# Antibody Fv variants against a bacterial DUF2200 domain-containing protein

Target, a bacterial DUF2200 domain-containing protein: MHRLFTMSFATIYPLYVQKVERKGHTREELNEVLEWLTGFDEAALERHIAAGTTVQELFEDAQLNPNASLITGVICGIRVEEIEDPLMQKIRYMDKLVDELARGKKMTSILRAA

Starting Fv (VH and VL, each numbered sequentially): VH: QVQLQESGPGLVKPSETLSLTCTVSGFSVDFSSFHWVRQAPGKGLEWLGVINSSGKANYNTPFTSRLTISVDTSKNQFSLKLSSVTAADTAVYYCARTRSSYLKRWGQGTLVTVSS VL: EIVLTQSPDFQSVTPKEKVTITCRASQSVDDSLHWYQQKPDQSPKLLIKHIIFSKSGIPSRFSGSGSGTDFTLTINSLEAEDAATYYCQQYSGGLLTFGQGTKLEIK

Co-folded model of the target and the binder:
Amino acid sequence: MHRLFTMSFATIYPLYVQKVERKGHTREELNEVLEWLTGFDEAALERHIAAGTTVQELFEDAQLNPNASLITGVICGIRVEEIEDPLMQKIRYMDKLVDELARGKKMTSILRAA
Amino acid sequence: QVQLQESGPGLVKPSETLSLTCTVSGFSVDFSSFHWVRQAPGKGLEWLGVINSSGKANYNTPFTSRLTISVDTSKNQFSLKLSSVTAADTAVYYCARTRSSYLKRWGQGTLVTVSS
Amino acid sequence: EIVLTQSPDFQSVTPKEKVTITCRASQSVDDSLHWYQQKPDQSPKLLIKHIIFSKSGIPSRFSGSGSGTDFTLTINSLEAEDAATYYCQQYSGGLLTFGQGTKLEIK
Repeated sequence: MHRLFTMSFATIYPLYVQKVERKGHTREELNEVLEWLTGFDEAALERHIAAGTTVQELFEDAQLNPNASLITGVICGIRVEEIEDPLMQKIRYMDKLVDELARGKKMTSILRAA
Repeated sequence: QVQLQESGPGLVKPSETLSLTCTVSGFSVDFSSFHWVRQAPGKGLEWLGVINSSGKANYNTPFTSRLTISVDTSKNQFSLKLSSVTAADTAVYYCARTRSSYLKRWGQGTLVTVSS
Repeated sequence: EIVLTQSPDFQSVTPKEKVTITCRASQSVDDSLHWYQQKPDQSPKLLIKHIIFSKSGIPSRFSGSGSGTDFTLTINSLEAEDAATYYCQQYSGGLLTFGQGTKLEIK
């Protein structure tokens, strides 16, 4: 089991907040991106952070956006569309979208539409 | 389910301070930013300001000297104080929760009349 | 400060016709441009976020378009219930502004 799978989302979320805020983006923009990917509503995202939900548990509870498979490109040295482990791929989808927000991509590009 | 409800006096005398509270249910005020918006009778929407989850506020330029927005996390509320009011401050006051850069959840609004 | 100027201020419209409302920003707002509908004595309601994305439950006759400084809300087959005031909104640089509003009435 990869060590990332058992990490608390409460540990990762502040790092995402810092990443996007240092580039002039908001926590609210980050939350919209995360909610798009996971299918969580606003209260569910807050509950998972407060409860210390692991990354594995987070994605087990999620209803992944059906357009998540349109997410492509490199993050952490790998192409997300080529990742074989489903849980690792979902985690890297999340990392990729957060990186796109931090790099200043438009919401109309980040939130994939069919 | 997130709900916002404005409360406060419906009548305020000129030169006094208008004070309103927005009570948030189904969601923690610590996790989002919240706005005040008003609408004078027959007029358009006017943004007053925002308070973020860390308690930092930002105000629309005309209101910077008269407006204070604050948060009370123990009561899950945020509030507005607008000093030195005149009849021009008569309006329906809305609280609203931001999502990204738009206002998804709005309170029902409360009419505040400034009159002697 | 970014000023949003809507056009027209008011329009009397016939059911089933196409209605176009424009919003012009004094400077670029990227895709932080949103549309609201407000019926008499009601709170505003979000219709379109990020220029083109309809809020869940919004009828398909509503659509948004545009980029940069020029944006459009379109109602492709007006219904009587669409009589309302429409606002565009942006949120850049920590300051939120609304357009002055466009009131639609049924002929």

All structures and outcomes were predicted rather than measured, and real binding may differ.

## 1. VL Phe53Thr

The first variant carried threonine in place of VL Phe53, a CDR-L2 residue resting against target Thr108. Recognition was predicted to deteriorate sharply relative to the starting design, which remained the reference. No reliable pose emerged; threonine probably offered too little nonpolar surface.

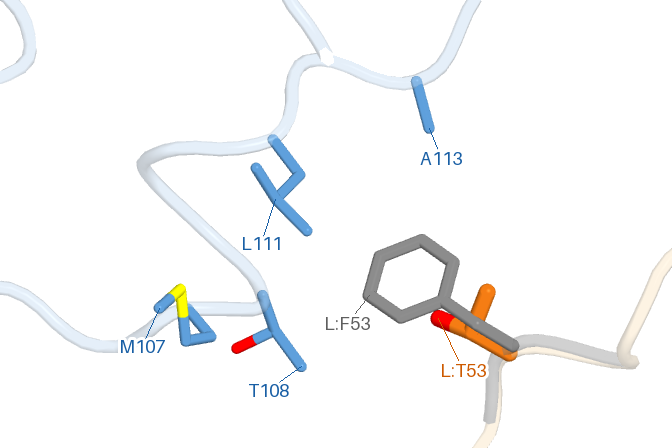
VL Phe53 (gray) and its threonine replacement (orange) are overlaid in the reference pose near target Thr108 and Leu111 (blue). Here and below, any dashes link polar atoms that lie close in one sampled model; the description keeps to bonds found in a majority of the models.

## 2. VH Arg105Asn

Asparagine was placed at VH Arg105, which formed a salt bridge from CDR-H3 to target Glu42. Predicted affinity decreased, and the reference was kept. The binding mode was uncertain, but a neutral amide could not have preserved that charge pair.

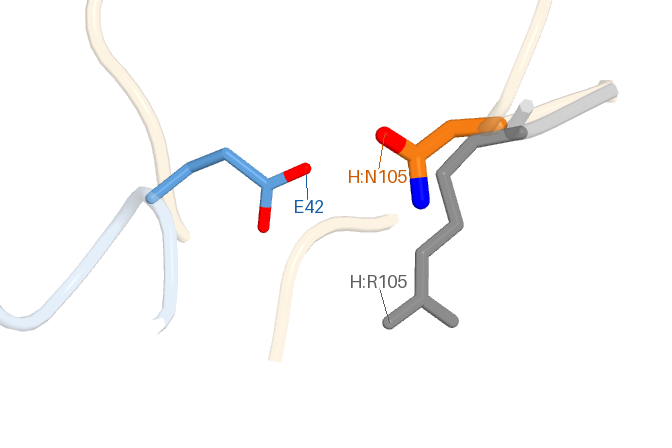
Asparagine in place of VH Arg105, with target Glu42.

## 3. VH Ser100Gly

This variant had glycine in place of VH Ser100, which touched target Glu29 and hydrogen-bonded to Glu32. The mutation greatly strengthened modelled binding, and the variant became the reference. Gly100 made a backbone-to-backbone hydrogen bond with target Glu28, while VH Ser33 and Arg99 gained packing. Removing the side chain may have let CDR-H3 settle closer.

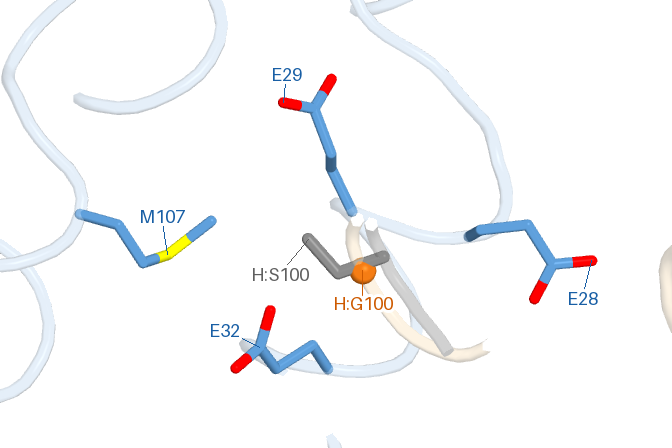
Glycine in place of VH Ser100, with target Glu28, Glu29 and Glu32.

## 4. VH Gly100Leu and VL Asp31Leu

Leucine stood in place of both VH Gly100, the backbone partner of target Glu28, and VL Asp31, which hydrogen-bonded from CDR-L1 to target Met107 and Thr108. Relative to the reference, the pair made a much poorer predicted binder and was dropped. The complex could not be placed confidently; crowding, lost hydrogen bonds or both may have contributed.

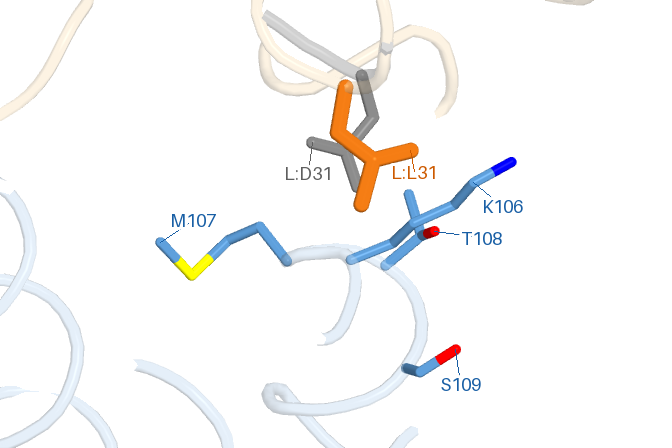
Leucine in place of VL Asp31, overlaid in the reference pose, with target Lys106, Met107 and Thr108.

## 5. VH Arg99Asn and VL Asp31His

Asparagine in place of VH Arg99 was combined with histidine in place of VL Asp31. The arginine had paired with target Glu28 and Glu35, and the aspartate with target Met107 and Thr108. In the prediction, this binder greatly underperformed the reference and was discarded. Its geometry was unresolved, and neither mutation could be blamed alone.

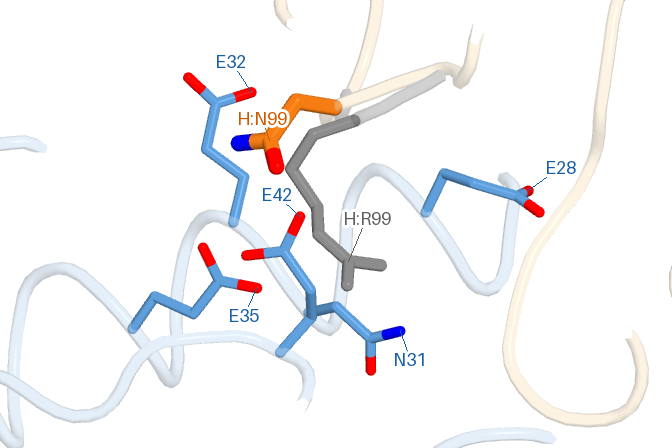
Asparagine in place of VH Arg99, with target Glu28, Asn31, Glu32 and Glu35.

## 6. VL Phe53Gln

Glutamine was tested in place of VL Phe53, which now lay against target Thr108 and Leu111. The variant was expected to bind far less tightly than the reference and was not retained. No dependable pose was obtained, although a polar amide seemed ill suited to these methyl-bearing residues.

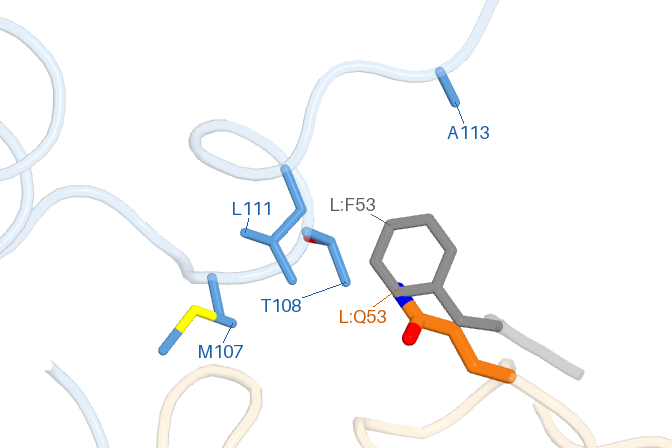
Glutamine in place of VL Phe53, with target Thr108 and Leu111.

## 7. VH Arg99Leu

This variant had leucine in place of VH Arg99, which salt-bridged target Glu28 and Glu35 and lay along Asn31, Glu32 and Glu35. Recognition was predicted to improve greatly, making it the reference.

Leu99 kept the packing. VH Arg97 and Lys104 gained salt bridges to target Glu35, while VL Lys49 lost its bridge to target Glu32. Leucine plausibly filled the space better, with its neighbours supplying the charge.

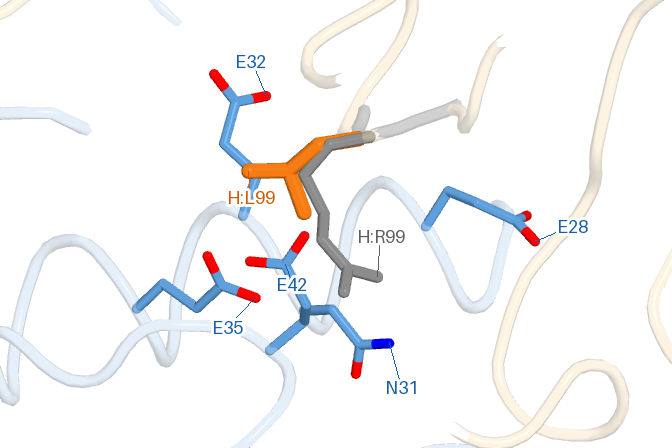
Leucine in place of VH Arg99, with target Asn31, Glu32 and Glu35.

## 8. VL Asp31Leu

Leucine alone was put in place of VL Asp31, which hydrogen-bonded to the target backbone at Met107 and Thr108 and to the Thr108 side chain. Computed affinity decreased steeply, so aspartate stayed. Leu31 still touched target Lys106 and Thr108 but made no hydrogen bonds, suggesting that packing could not replace the carboxylate's polar anchor.

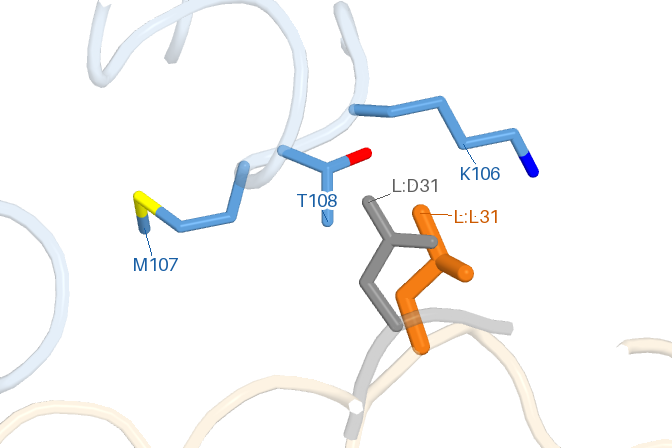
Leucine in place of VL Asp31, with target Lys106, Met107 and Thr108.

## 9. VH Phe27His

Histidine was introduced in place of VH Phe27, a CDR-H1 residue contacting target Glu42. It left predicted binding essentially unchanged and was not adopted. His27 kept that contact and hydrogen-bonded to target Glu46, a gain perhaps offset by the cost of desolvating a polar ring.

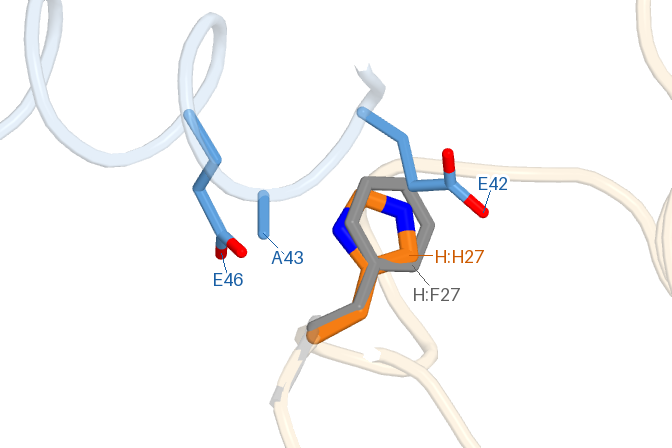
Histidine in place of VH Phe27, with target Glu42, Ala43 and Glu46.

## 10. VL Phe53Ile

Isoleucine stood in place of VL Phe53, whose ring met target Thr108 and Leu111. The modelled binder was about equivalent to the reference, which was kept. Ile53 held both contacts, and VL Lys49 regained its bridge to target Glu32. Hydrophobic bulk apparently mattered more than aromaticity.

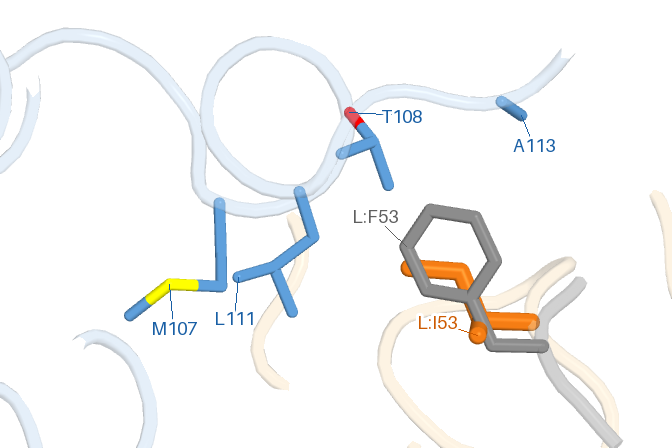
Isoleucine in place of VL Phe53, with target Thr108 and Leu111.

## 11. VH Thr98Gln and VL Lys55Ile

Glutamine in place of VH Thr98, which touched target Glu28, accompanied isoleucine in place of VL Lys55, which had no stable target contact. This binder was predicted to outbind the reference and replaced it.

Gln98 still touched target Glu28, and Ile55 remained without a steady partner. VL Lys49 recovered its bridge to target Glu32, whereas VH Arg97 and Lys104 lost bridges to target Glu35 and Glu42, respectively. These contacts did not clearly explain the gain, and neither mutation was isolated.

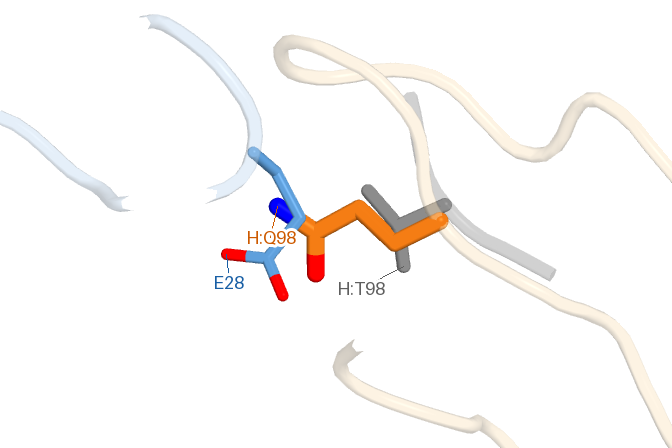
Glutamine in place of VH Thr98, with target Glu28.

## 12. VL Phe53Asn

Asparagine was examined in place of VL Phe53, still seated against target Thr108 and Leu111. The variant was expected to bind less tightly than the reference and was set aside. Asn53 only grazed both residues, probably being too short and polar to cover them.

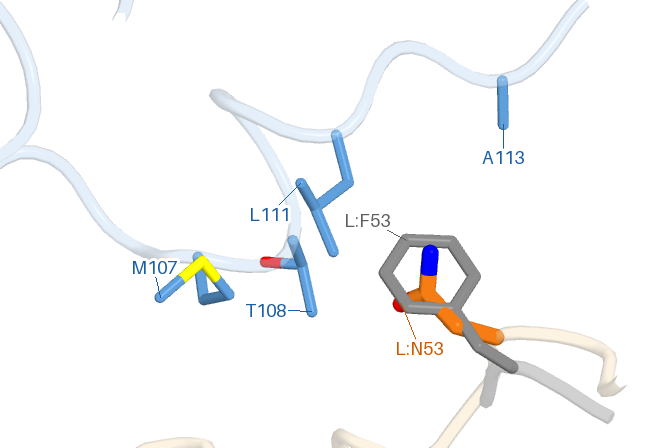
Asparagine in place of VL Phe53, with target Thr108 and Leu111.

## 13. VH Gly100His and Tyr102His

Histidines stood in place of VH Gly100 and Tyr102, the hydrogen-bond partners of target Glu28 and Glu32, respectively. Recognition was predicted to deteriorate severely, and neither was kept. No trustworthy pose resulted. Added bulk at position 100 or loss of the tyrosine hydroxyl could have contributed.

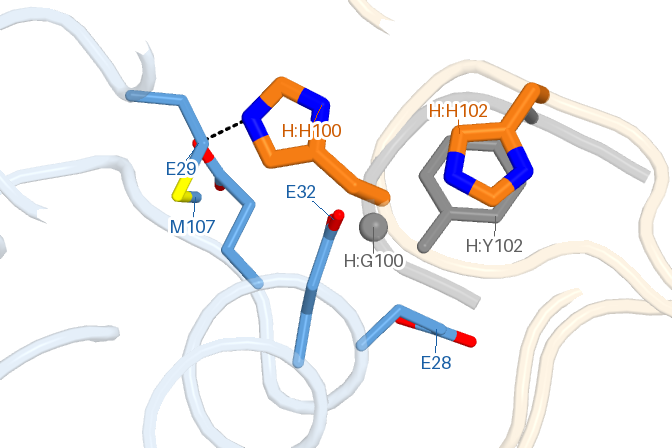
Histidines in place of VH Gly100 and Tyr102, with target Glu28, Glu29 and Glu32.

## 14. VL Phe53Met

This variant carried methionine in place of VL Phe53, beside target Thr108 and Leu111. Predicted affinity was roughly maintained, and the reference stood. Met53 preserved both contacts, and VH Ser53 newly touched target Arg27. Like isoleucine, methionine appeared to provide enough nonpolar surface.

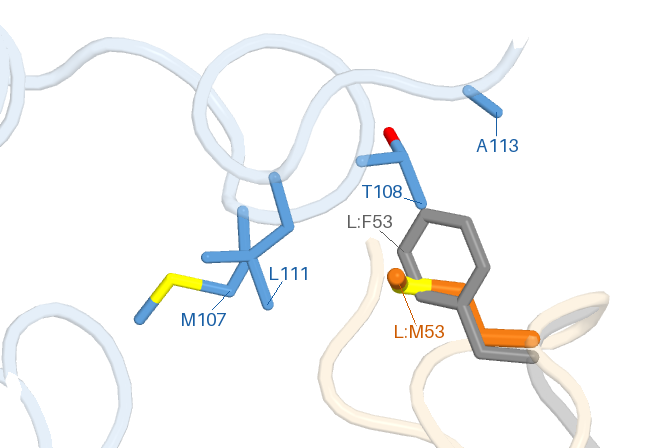
Methionine in place of VL Phe53, with target Thr108 and Leu111.

## 15. VL Ile52Met

Methionine was put in place of VL Ile52, which leaned on target Thr108 from CDR-L2. It left computed binding about the same and was not carried forward. Met52 made the same contact, suggesting some tolerance of hydrophobic shape here.

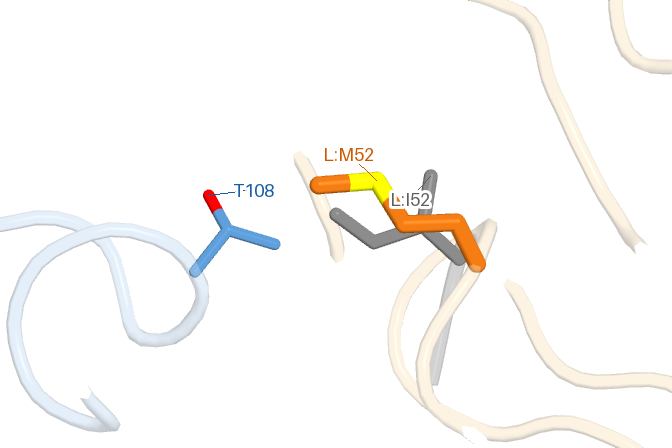
Methionine in place of VL Ile52, with target Thr108.

## 16. VH Gly100Ala and VL Lys49Ser

Alanine in place of VH Gly100, the backbone partner of target Glu28, was paired with serine in place of VL Lys49, a framework residue salt-bridged to target Glu32. The result was a much poorer predicted binder than the reference and was rejected. Ala100 kept the backbone bond and touched target Glu32, which Ser49 scarcely reached. The lost charge pair, the added methyl group or both may have been responsible.

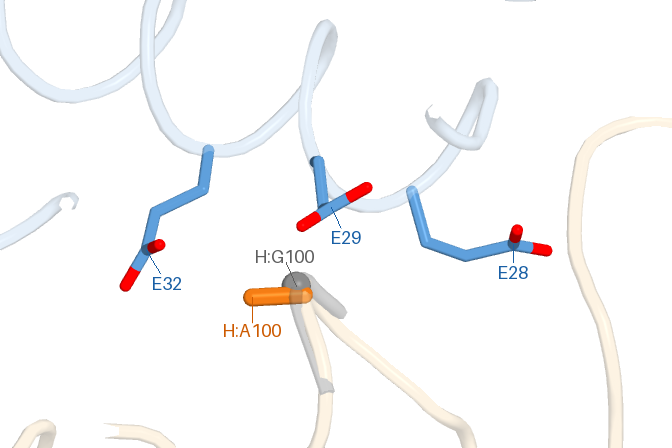
Alanine in place of VH Gly100, with target Glu28, Glu29 and Glu32.

## 17. VH Phe31Ser and Leu99Val

Serine stood in place of VH Phe31, which contacted target Tyr13, Glu46 and Ile49, and valine in place of VH Leu99, which contacted target Asn31, Glu32 and Glu35. The binder underperformed the reference in the prediction and was dropped. Ser31 only brushed the target, and Val99 retained just the Glu32 contact. Reduced packing at either site was a plausible cause.

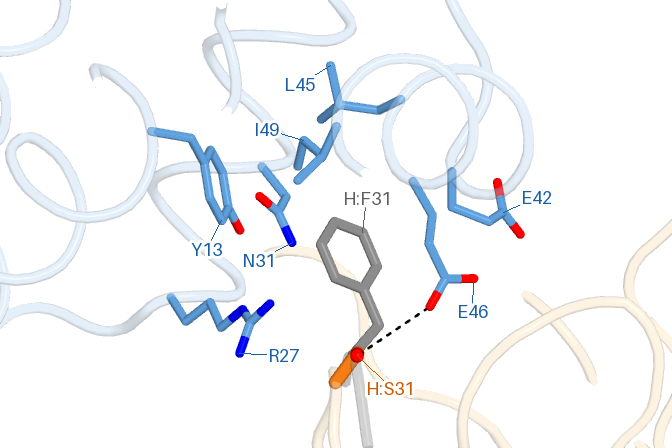
Serine in place of VH Phe31, with target Tyr13, Glu46 and Ile49.

## 18. VL His50Glu

Glutamate was tested in place of VL His50, which hydrogen-bonded to target Glu32 and touched Met107. The variant was expected to bind less tightly than the reference, so histidine stayed. Glu50 still touched target Met107 but lost the hydrogen bond and brought a negative charge near Glu32, probably causing repulsion.

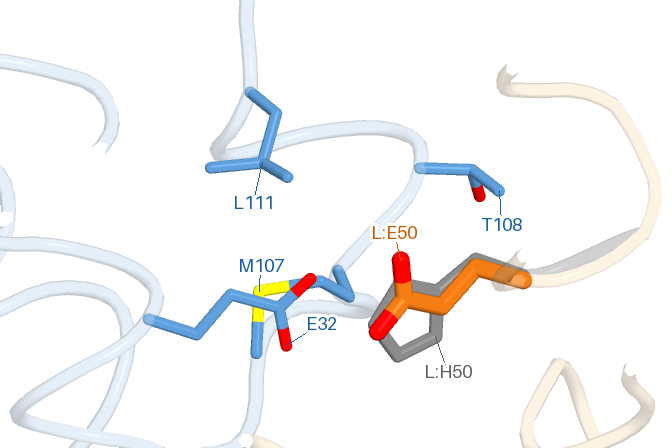
Glutamate in place of VL His50, with target Glu32 and Met107.

## Final design and target preferences

Variant 11 was the best overall, with far better predicted binding than the start. It carried VH Gln98, Leu99 and Gly100 and VL Ile55, and its interface was modelled with confidence.

Final Fv: VH: QVQLQESGPGLVKPSETLSLTCTVSGFSVDFSSFHWVRQAPGKGLEWLGVINSSGKANYNTPFTSRLTISVDTSKNQFSLKLSSVTAADTAVYYCARQLGSYLKRWGQGTLVTVSS VL: EIVLTQSPDFQSVTPKEKVTITCRASQSVDDSLHWYQQKPDQSPKLLIKHIIFSISGIPSRFSGSGSGTDFTLTINSLEAEDAATYYCQQYSGGLLTFGQGTKLEIK

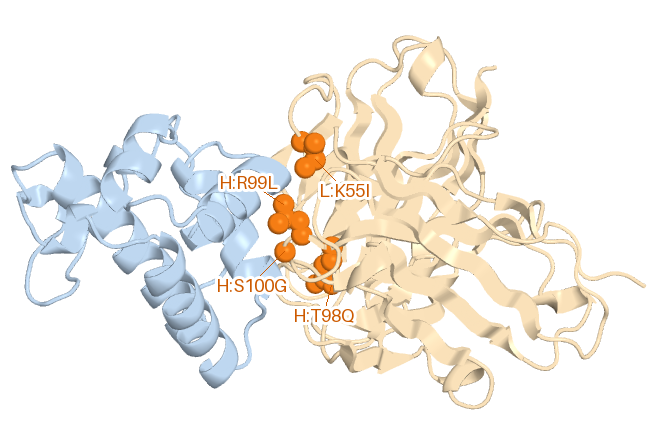
The final complex, with the target pale blue, the binder pale orange and side chains differing from the start as orange spheres.

Along the target's acidic helix at Glu28 to Glu35, the predictions favored a close-fitting CDR-H3, with glycine at VH 100 and leucine rather than arginine at VH 99. Complementary groups surrounded this core: VH Ser33 met target Glu28, VH Tyr102 and VL Lys49 and His50 met target Glu32, and VH Arg97 and Arg105 met target Glu42. Nearby, the ring of VH Phe31 covered target Tyr13 and Ile49. VH Gln98 and VL Ile55 were supported only as a pair.

At the target's Lys106 to Leu111 segment, the predictions favored a hydrogen-bonding aspartate at VL 31 and sizeable hydrophobic residues at VL 52 and 53. They disfavored polar residues at VL 53, leucine at VL 31, negative charge at VL 50 and asparagine at VH 105. Bulk at VH 100 and smaller side chains at VH 31, VH 99 or VL 49 also looked unfavorable, although that evidence came from paired mutations.